# Editing a nanobody against a winged helix DNA-binding protein

The target is a winged helix DNA-binding protein from an Armatimonadota bacterium.

Target sequence, possibly a single domain: MSQSPDKMEITGWQLVEGVWGFLNVVFDHACPVLDKHGLHQKSLVLLALLNVADTAQELARLLRTPSSSLSYLLKEMEEKGLIERTIDARDKRKFRFVRTPKGDAAHEAGRDAINAAVAERFAALSDDEQRTLKAALPLLHRLQ

Starting nanobody, numbered sequentially along the chain: EVQLVESGGGLVQAGGSLRLSCVASGITIKNNLMAWYRQPPGNERDWVATILDDIIEYADSVKGRFTVSRDNAKNTLYLQMNSLEPEDTATYYCWDYTNYIWGQGTLVTVSS

In silico complex, binder last:
Amino acid sequence: MSQSPDKMEITGWQLVEGVWGFLNVVFDHACPVLDKHGLHQKSLVLLALLNVADTAQELARLLRTPSSSLSYLLKEMEEKGLIERTIDARDKRKFRFVRTPKGDAAHEAGRDAINAAVAERFAALSDDEQRTLKAALPLLHRLQ
Amino acid sequence: EVQLVESGGGLVQAGGSLRLSCVASGITIKNNLMAWYRQPPGNERDWVATILDDIIEYADSVKGRFTVSRDNAKNTLYLQMNSLEPEDTATYYCWDYTNYIWGQGTLVTVSS
Repeated sequence: MSQSPDKMEITGWQLVEGVWGFLNVVFDHACPVLDKHGLHQKSLVLLALLNVADTAQELARLLRTPSSSLSYLLKEMEEKGLIERTIDARDKRKFRFVRTPKGDAAHEAGRDAINAAVAERFAALSDDEQRTLKAALPLLHRLQ
Repeated sequence: EVQLVESGGGLVQAGGSLRLSCVASGITIKNNLMAWYRQPPGNERDWVATILDDIIEYADSVKGRFTVSRDNAKNTLYLQMNSLEPEDTATYYCWDYTNYIWGQGTLVTVSS
């Protein structure tokens, strides 16, 4: 395939390293709040994904995790009272998952902690630098 | 409780215009990363446009013809579609990336 003559190549490792490093710093800062609510990174993301999926199969696909790892995660979250399961009325071999009120509160607190951690890191950036990062966000979503 | 509802679709002749609305309830979309997608008959959903604050991006196929806007007082996202072509025929969805919520869709049919 031909490339545009003026297109800048993405430096793959540098991009991955930058994103991964920033993600780790954010979660490290949010960790005390997440721990208080029985959350870690994957469980917080799972709580958010329940807005668009409610079966183990779809959740595993969206989290990009093996079915066995997802089953363990769902069990852990259910034991913590963050989610509950019901039997699918159409297929009694399947379960559907929803957040509990405790899960809703944990989801909100976890998102607030992430937002606060990001805001703290962004405070060192100029308005123009923050705008540059905002402009990249839609592109990152399209690459998924 | 929480939902996005699209409206404004319909049948229009090529070269015509339509304005789609996406009304949010149960959430506020003012600061959210929002998008328009479309699904042509028998195909996958294709990205149309994204809006975050004053940052708006369009797919190449609609650039210059479609305009996204937002009315925060009405909690509503708009898609103004001009110079419509038969290839624009699709069900149009709004998407809230922040809350992971799809609208139910509104059908746009462009006849030759």

All structures and outcomes here are computed predictions, and none comes from an experiment.

## CDR2 and the far end of CDR3

The first candidate combines L52G in the nanobody's CDR2 with Y100W in CDR3, and the modelled interface deteriorates. In the starting design, our initial reference, binder L52 rests against target K134, and binder Y100 covers target A48 and L49. Glycine removes a side chain while tryptophan adds bulk, so either could spoil the fit. The candidate cannot be placed reliably on the target, which leaves the cause open.

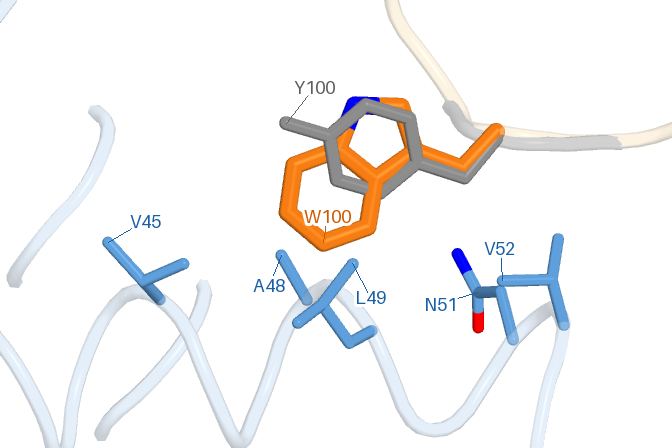
Y100W is overlaid on the reference pose near target A48, L49 and V52, with the old side chain gray, the new one orange and target residues blue. Dashes in these pictures mark polar contacts in a single prediction; only those that persist from model to model count as bonds in the text.

With I101V in CDR3, the modelled interface is essentially unchanged. Binder I101 has no consistent partner, and the shorter valine only grazes target N51, so the lost methyl group seems to matter little. The reference keeps isoleucine.

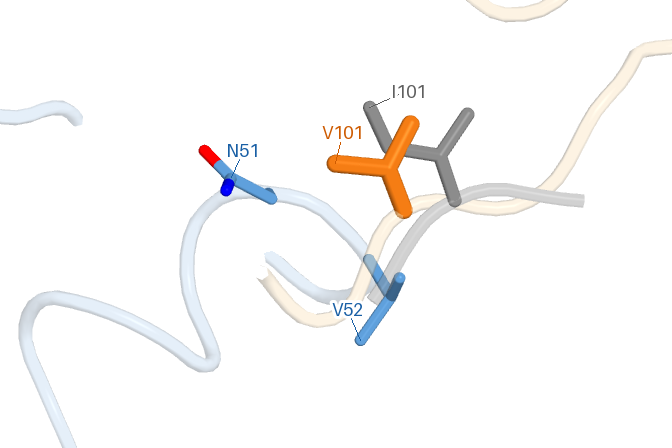
I101V is shown beside target N51 and V52.

## CDR1 and the helix around target H141

The CDR1 edit L33E improves the modelled interface and becomes the reference. Leucine lies against target L137, P138 and H141. Glutamate still reaches L137 and P138, and its carboxylate forms a hydrogen bond with H141, which leucine's side chain cannot do. Elsewhere, binder L52 gains contact with target P138, and binder E57 forms a salt bridge to target R142. The benefit may come from both a polar partner for the histidine and a better-seated CDR2.

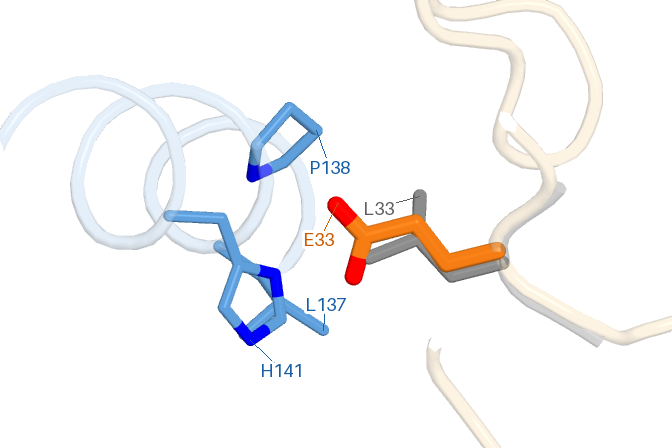
L33E is shown with target L137, P138 and H141.

## Charged and aromatic contacts in CDR2 and CDR3

When D54W in CDR2 is paired with T98Q in CDR3, the modelled interface deteriorates. Binder D54 has a salt bridge to target R131, whereas tryptophan leans on R131 and K134 without balancing their charge. Binder T98 has a backbone hydrogen bond to target R111, while glutamine here only brushes R111 and N115. Either lost polar contact could be responsible, and both edits are dropped.

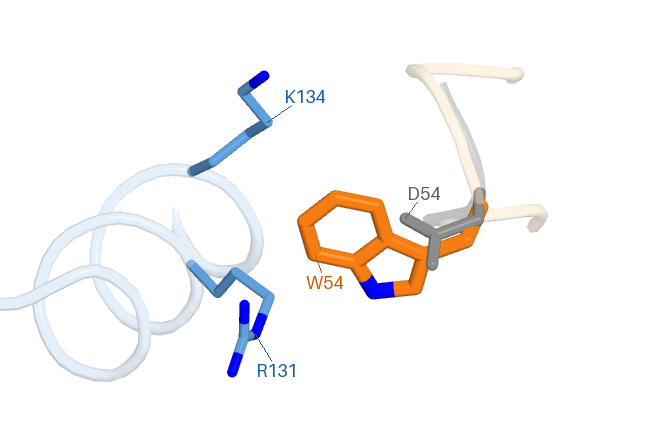
D54W is shown with target R131 and K134.

Y100L leaves the modelled interface about level. The binder's tyrosine touches target A48 and L49, and leucine holds only A48. A smaller hydrophobic side chain apparently serves this nonpolar patch about as well, but the reference stays as it is.

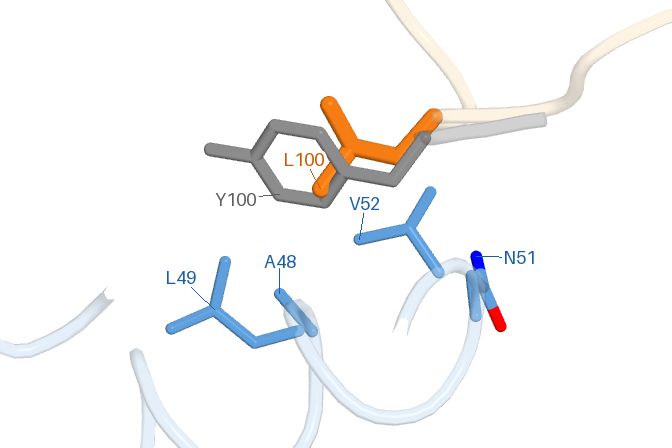
Y100L is shown near target A48, L49, N51 and V52.

D53Q in CDR2 and Y97N in CDR3 together make the modelled interface deteriorate sharply. In the reference, binder D53 forms a salt bridge with target K134, and binder Y97 sits against target H141. The edits remove a charge and an aromatic ring. With no dependable pose for this candidate, their effects cannot be separated.

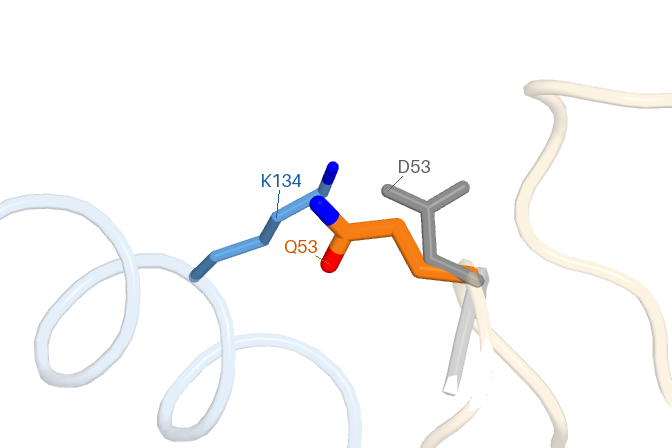
D53Q is overlaid on the reference pose beside target K134.

## The target surface from K134 to R142

The next candidate carries E33L and, in CDR2, E57T, and its modelled interface deteriorates. Leucine still touches target L137, P138 and H141 but gives up the hydrogen bond. Threonine finds no lasting partner in place of the salt bridge to target R142, and binder L52 slips off target P138. The contacts that arrived with L33E are thus undone, which plausibly explains the result.

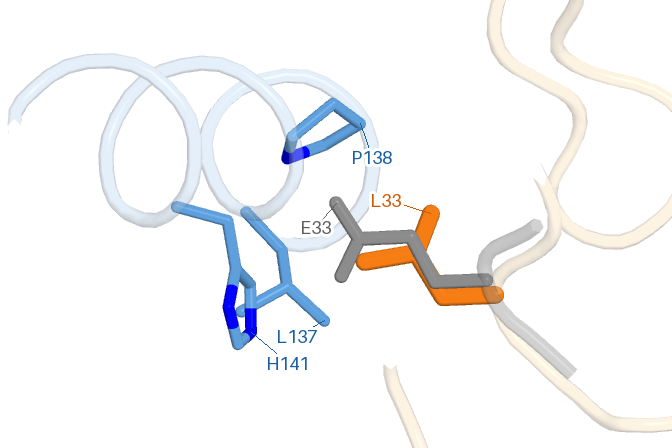
E33L is shown against target L137, P138 and H141.

On its own, L52R causes the modelled interface to deteriorate. Binder L52 nestles among target K134, L137 and P138. The arginine candidate has no trustworthy placement, but a long, positive side chain is probably a poor match for a largely nonpolar spot beside a lysine. Leucine stays.

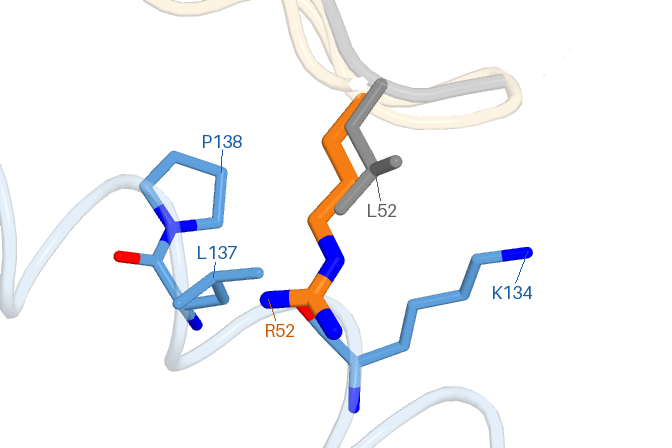
L52R is overlaid on the reference pose with target K134, L137 and P138.

## CDR3 between target R111 and H141

With T98Q alone, the modelled interface holds steady, and the edit is not kept. The backbone hydrogen bond to target R111 survives, as a main-chain contact can when the side chain changes, although binder Y100 loses touch with target L49. This points to D54W as the likelier problem in the earlier pair.

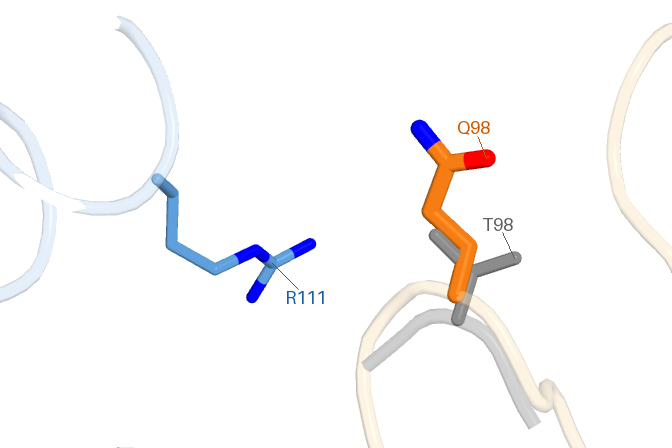
T98Q is shown beside target R111.

Combining L52R with Y97N brings a large deterioration in the modelled interface. The binder loses both the leucine that meets target K134, L137 and P138 and the ring that meets target H141, and no clear pose emerges. The drop is larger than for L52R alone, suggesting that Y97N adds harm of its own.

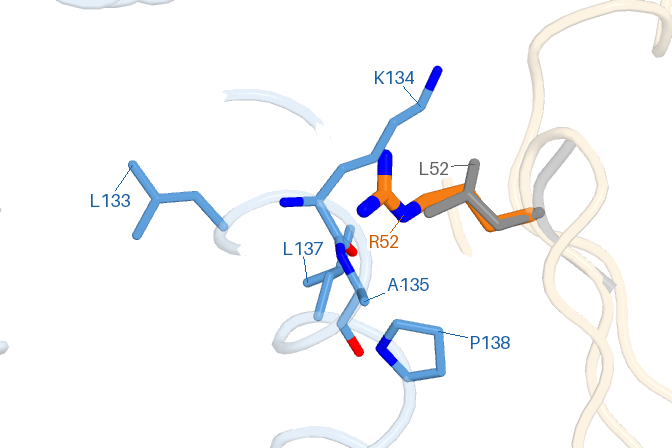
L52R is overlaid on the reference pose among target L133, K134, A135, L137 and P138.

Under the single edit Y97E, the modelled interface deteriorates severely. Tyrosine lies against target H141, while the glutamate candidate cannot be positioned with confidence. Glutamate suits that same histidine from binder position 33, so a shared neighbour does not imply a shared preference. Position 97 probably needs the broad surface of a ring.

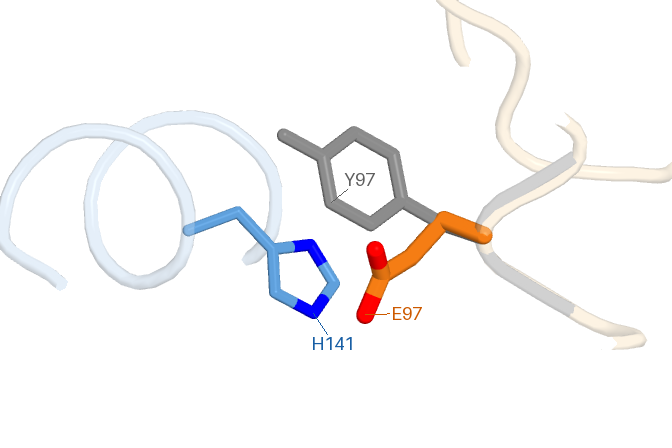
Y97E is overlaid on the reference pose next to target H141.

T98Y and Y100L together improve the modelled interface greatly, and both enter the reference. Binder Y98 keeps threonine's backbone hydrogen bond to target R111, adds close contact with that arginine and hydrogen-bonds to target N115. Binder L100 covers target A48 and L49, as tyrosine did. Since Y100L alone makes little difference, T98Y probably supplies the gain, though the edits may cooperate. Tyrosine suits such a site, offering a flat face for arginine and a hydroxyl for a polar neighbour.

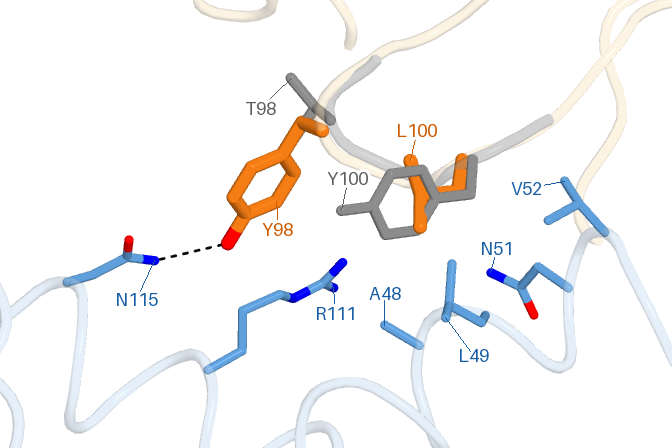
T98Y and Y100L are shown with target A48, L49, R111 and N115.

## The target patches around A48 and L139

With L100R and I101V, the modelled interface deteriorates. Leucine's snug contact with target A48 and L49 gives way to an arginine that only skims A48, L49, N51 and V52. Binder position 101 loses its faint touch on target N51. I101V is neutral in the starting design, so the charge placed on a nonpolar patch is the stronger suspect.

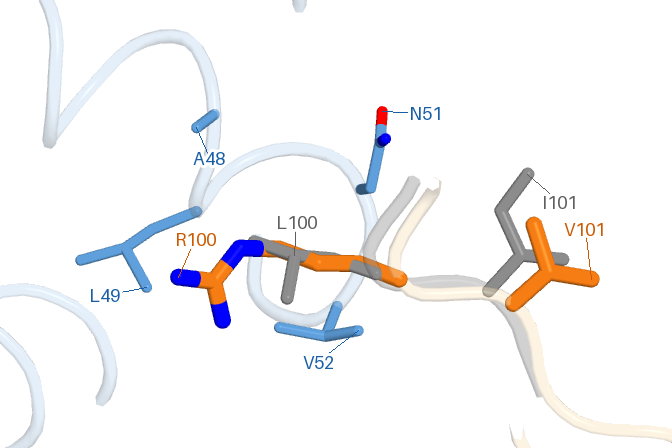
L100R and I101V are shown near target A48, L49, N51 and V52.

Pairing E57Y with I101L improves the modelled interface, and the reference takes both edits. Binder position 57 trades its salt bridge with target R142 for a hydrogen bond to the backbone of target A135 and contact with P138 and L139. Binder L101 loses isoleucine's light contact with target N51, and binder E33 lets go of target L137. The tyrosine's broader fit may outweigh these losses, but neither edit is tested alone.

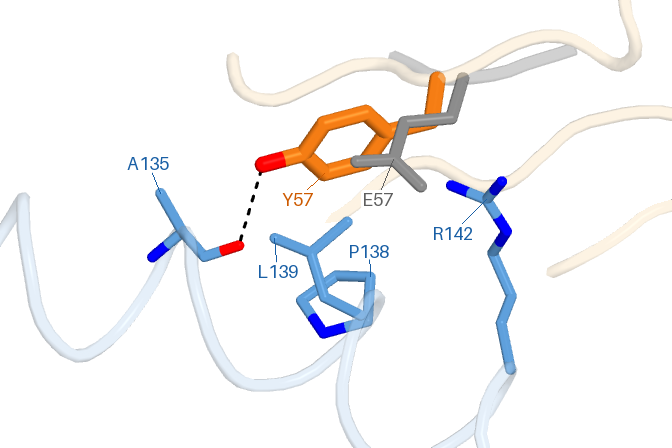
E57Y is shown with target A135, P138, L139 and R142.

A candidate with K30E in CDR1 and L100R sees the modelled interface deteriorate and is set aside. Binder position 30 has no regular target contact with either side chain. Arginine at 100 keeps leucine's contacts with target A48 and L49, while binder L52 loses target L137. The contacts explain little here. Both candidates containing L100R fare worse, which hints that its charge is unwelcome, although each includes another edit.

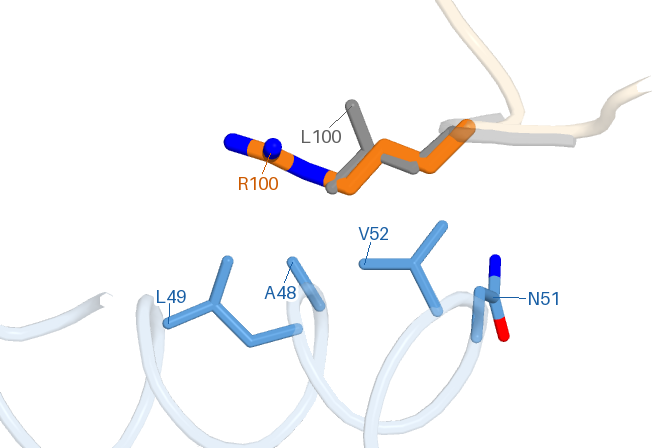
L100R is shown beside target A48, L49, N51 and V52.

## The whole interface

The best design carries L33E, E57Y, T98Y, Y100L and I101L. Its modelled interface is greatly improved over the start and is predicted with confidence.

Its sequence is: EVQLVESGGGLVQAGGSLRLSCVASGITIKNNEMAWYRQPPGNERDWVATILDDIIYYADSVKGRFTVSRDNAKNTLYLQMNSLEPEDTATYYCWDYYNLLWGQGTLVTVSS

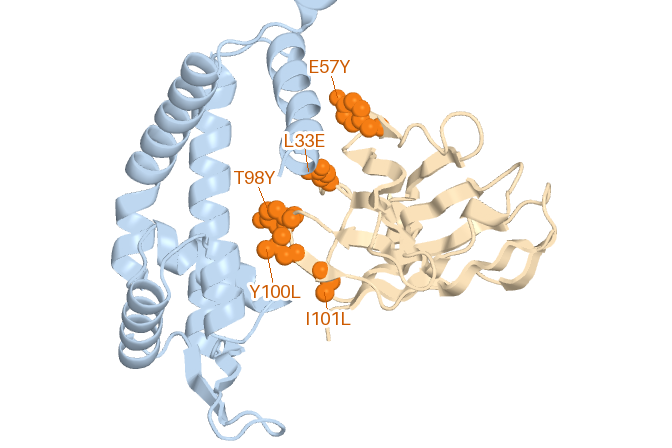
The final complex has the target in pale blue and the binder in pale orange, with side chains that differ from the start as orange spheres.

Along the target helix from K134 to R142, the predictions favor a binder with glutamate at 33 to hydrogen-bond with target H141, and tyrosine at 97 against the same histidine. They also favor leucine at 52 near target K134 and L137. With less direct evidence, they support aspartate at 53 for target K134 and tyrosine at 57 over target P138 and L139. Binder W47, T50 and I55 touch this helix too but are never edited.

Across the rest of the site, the predictions favor tyrosine at binder position 98 for target R111 and N115, and a hydrophobic side chain such as leucine at 100 for target A48 and L49. Binder W95 meets target V52, and binder N99 hydrogen-bonds to target N51 and R111, with no alternatives tried. Binder position 101 makes little direct contact.

The predictions argue most clearly against replacing binder Y97 with a smaller polar or acidic residue, or putting arginine at 52. Glycine at 52, tryptophan at 54 and arginine at 100 also look unfavorable, though they appear only in paired edits.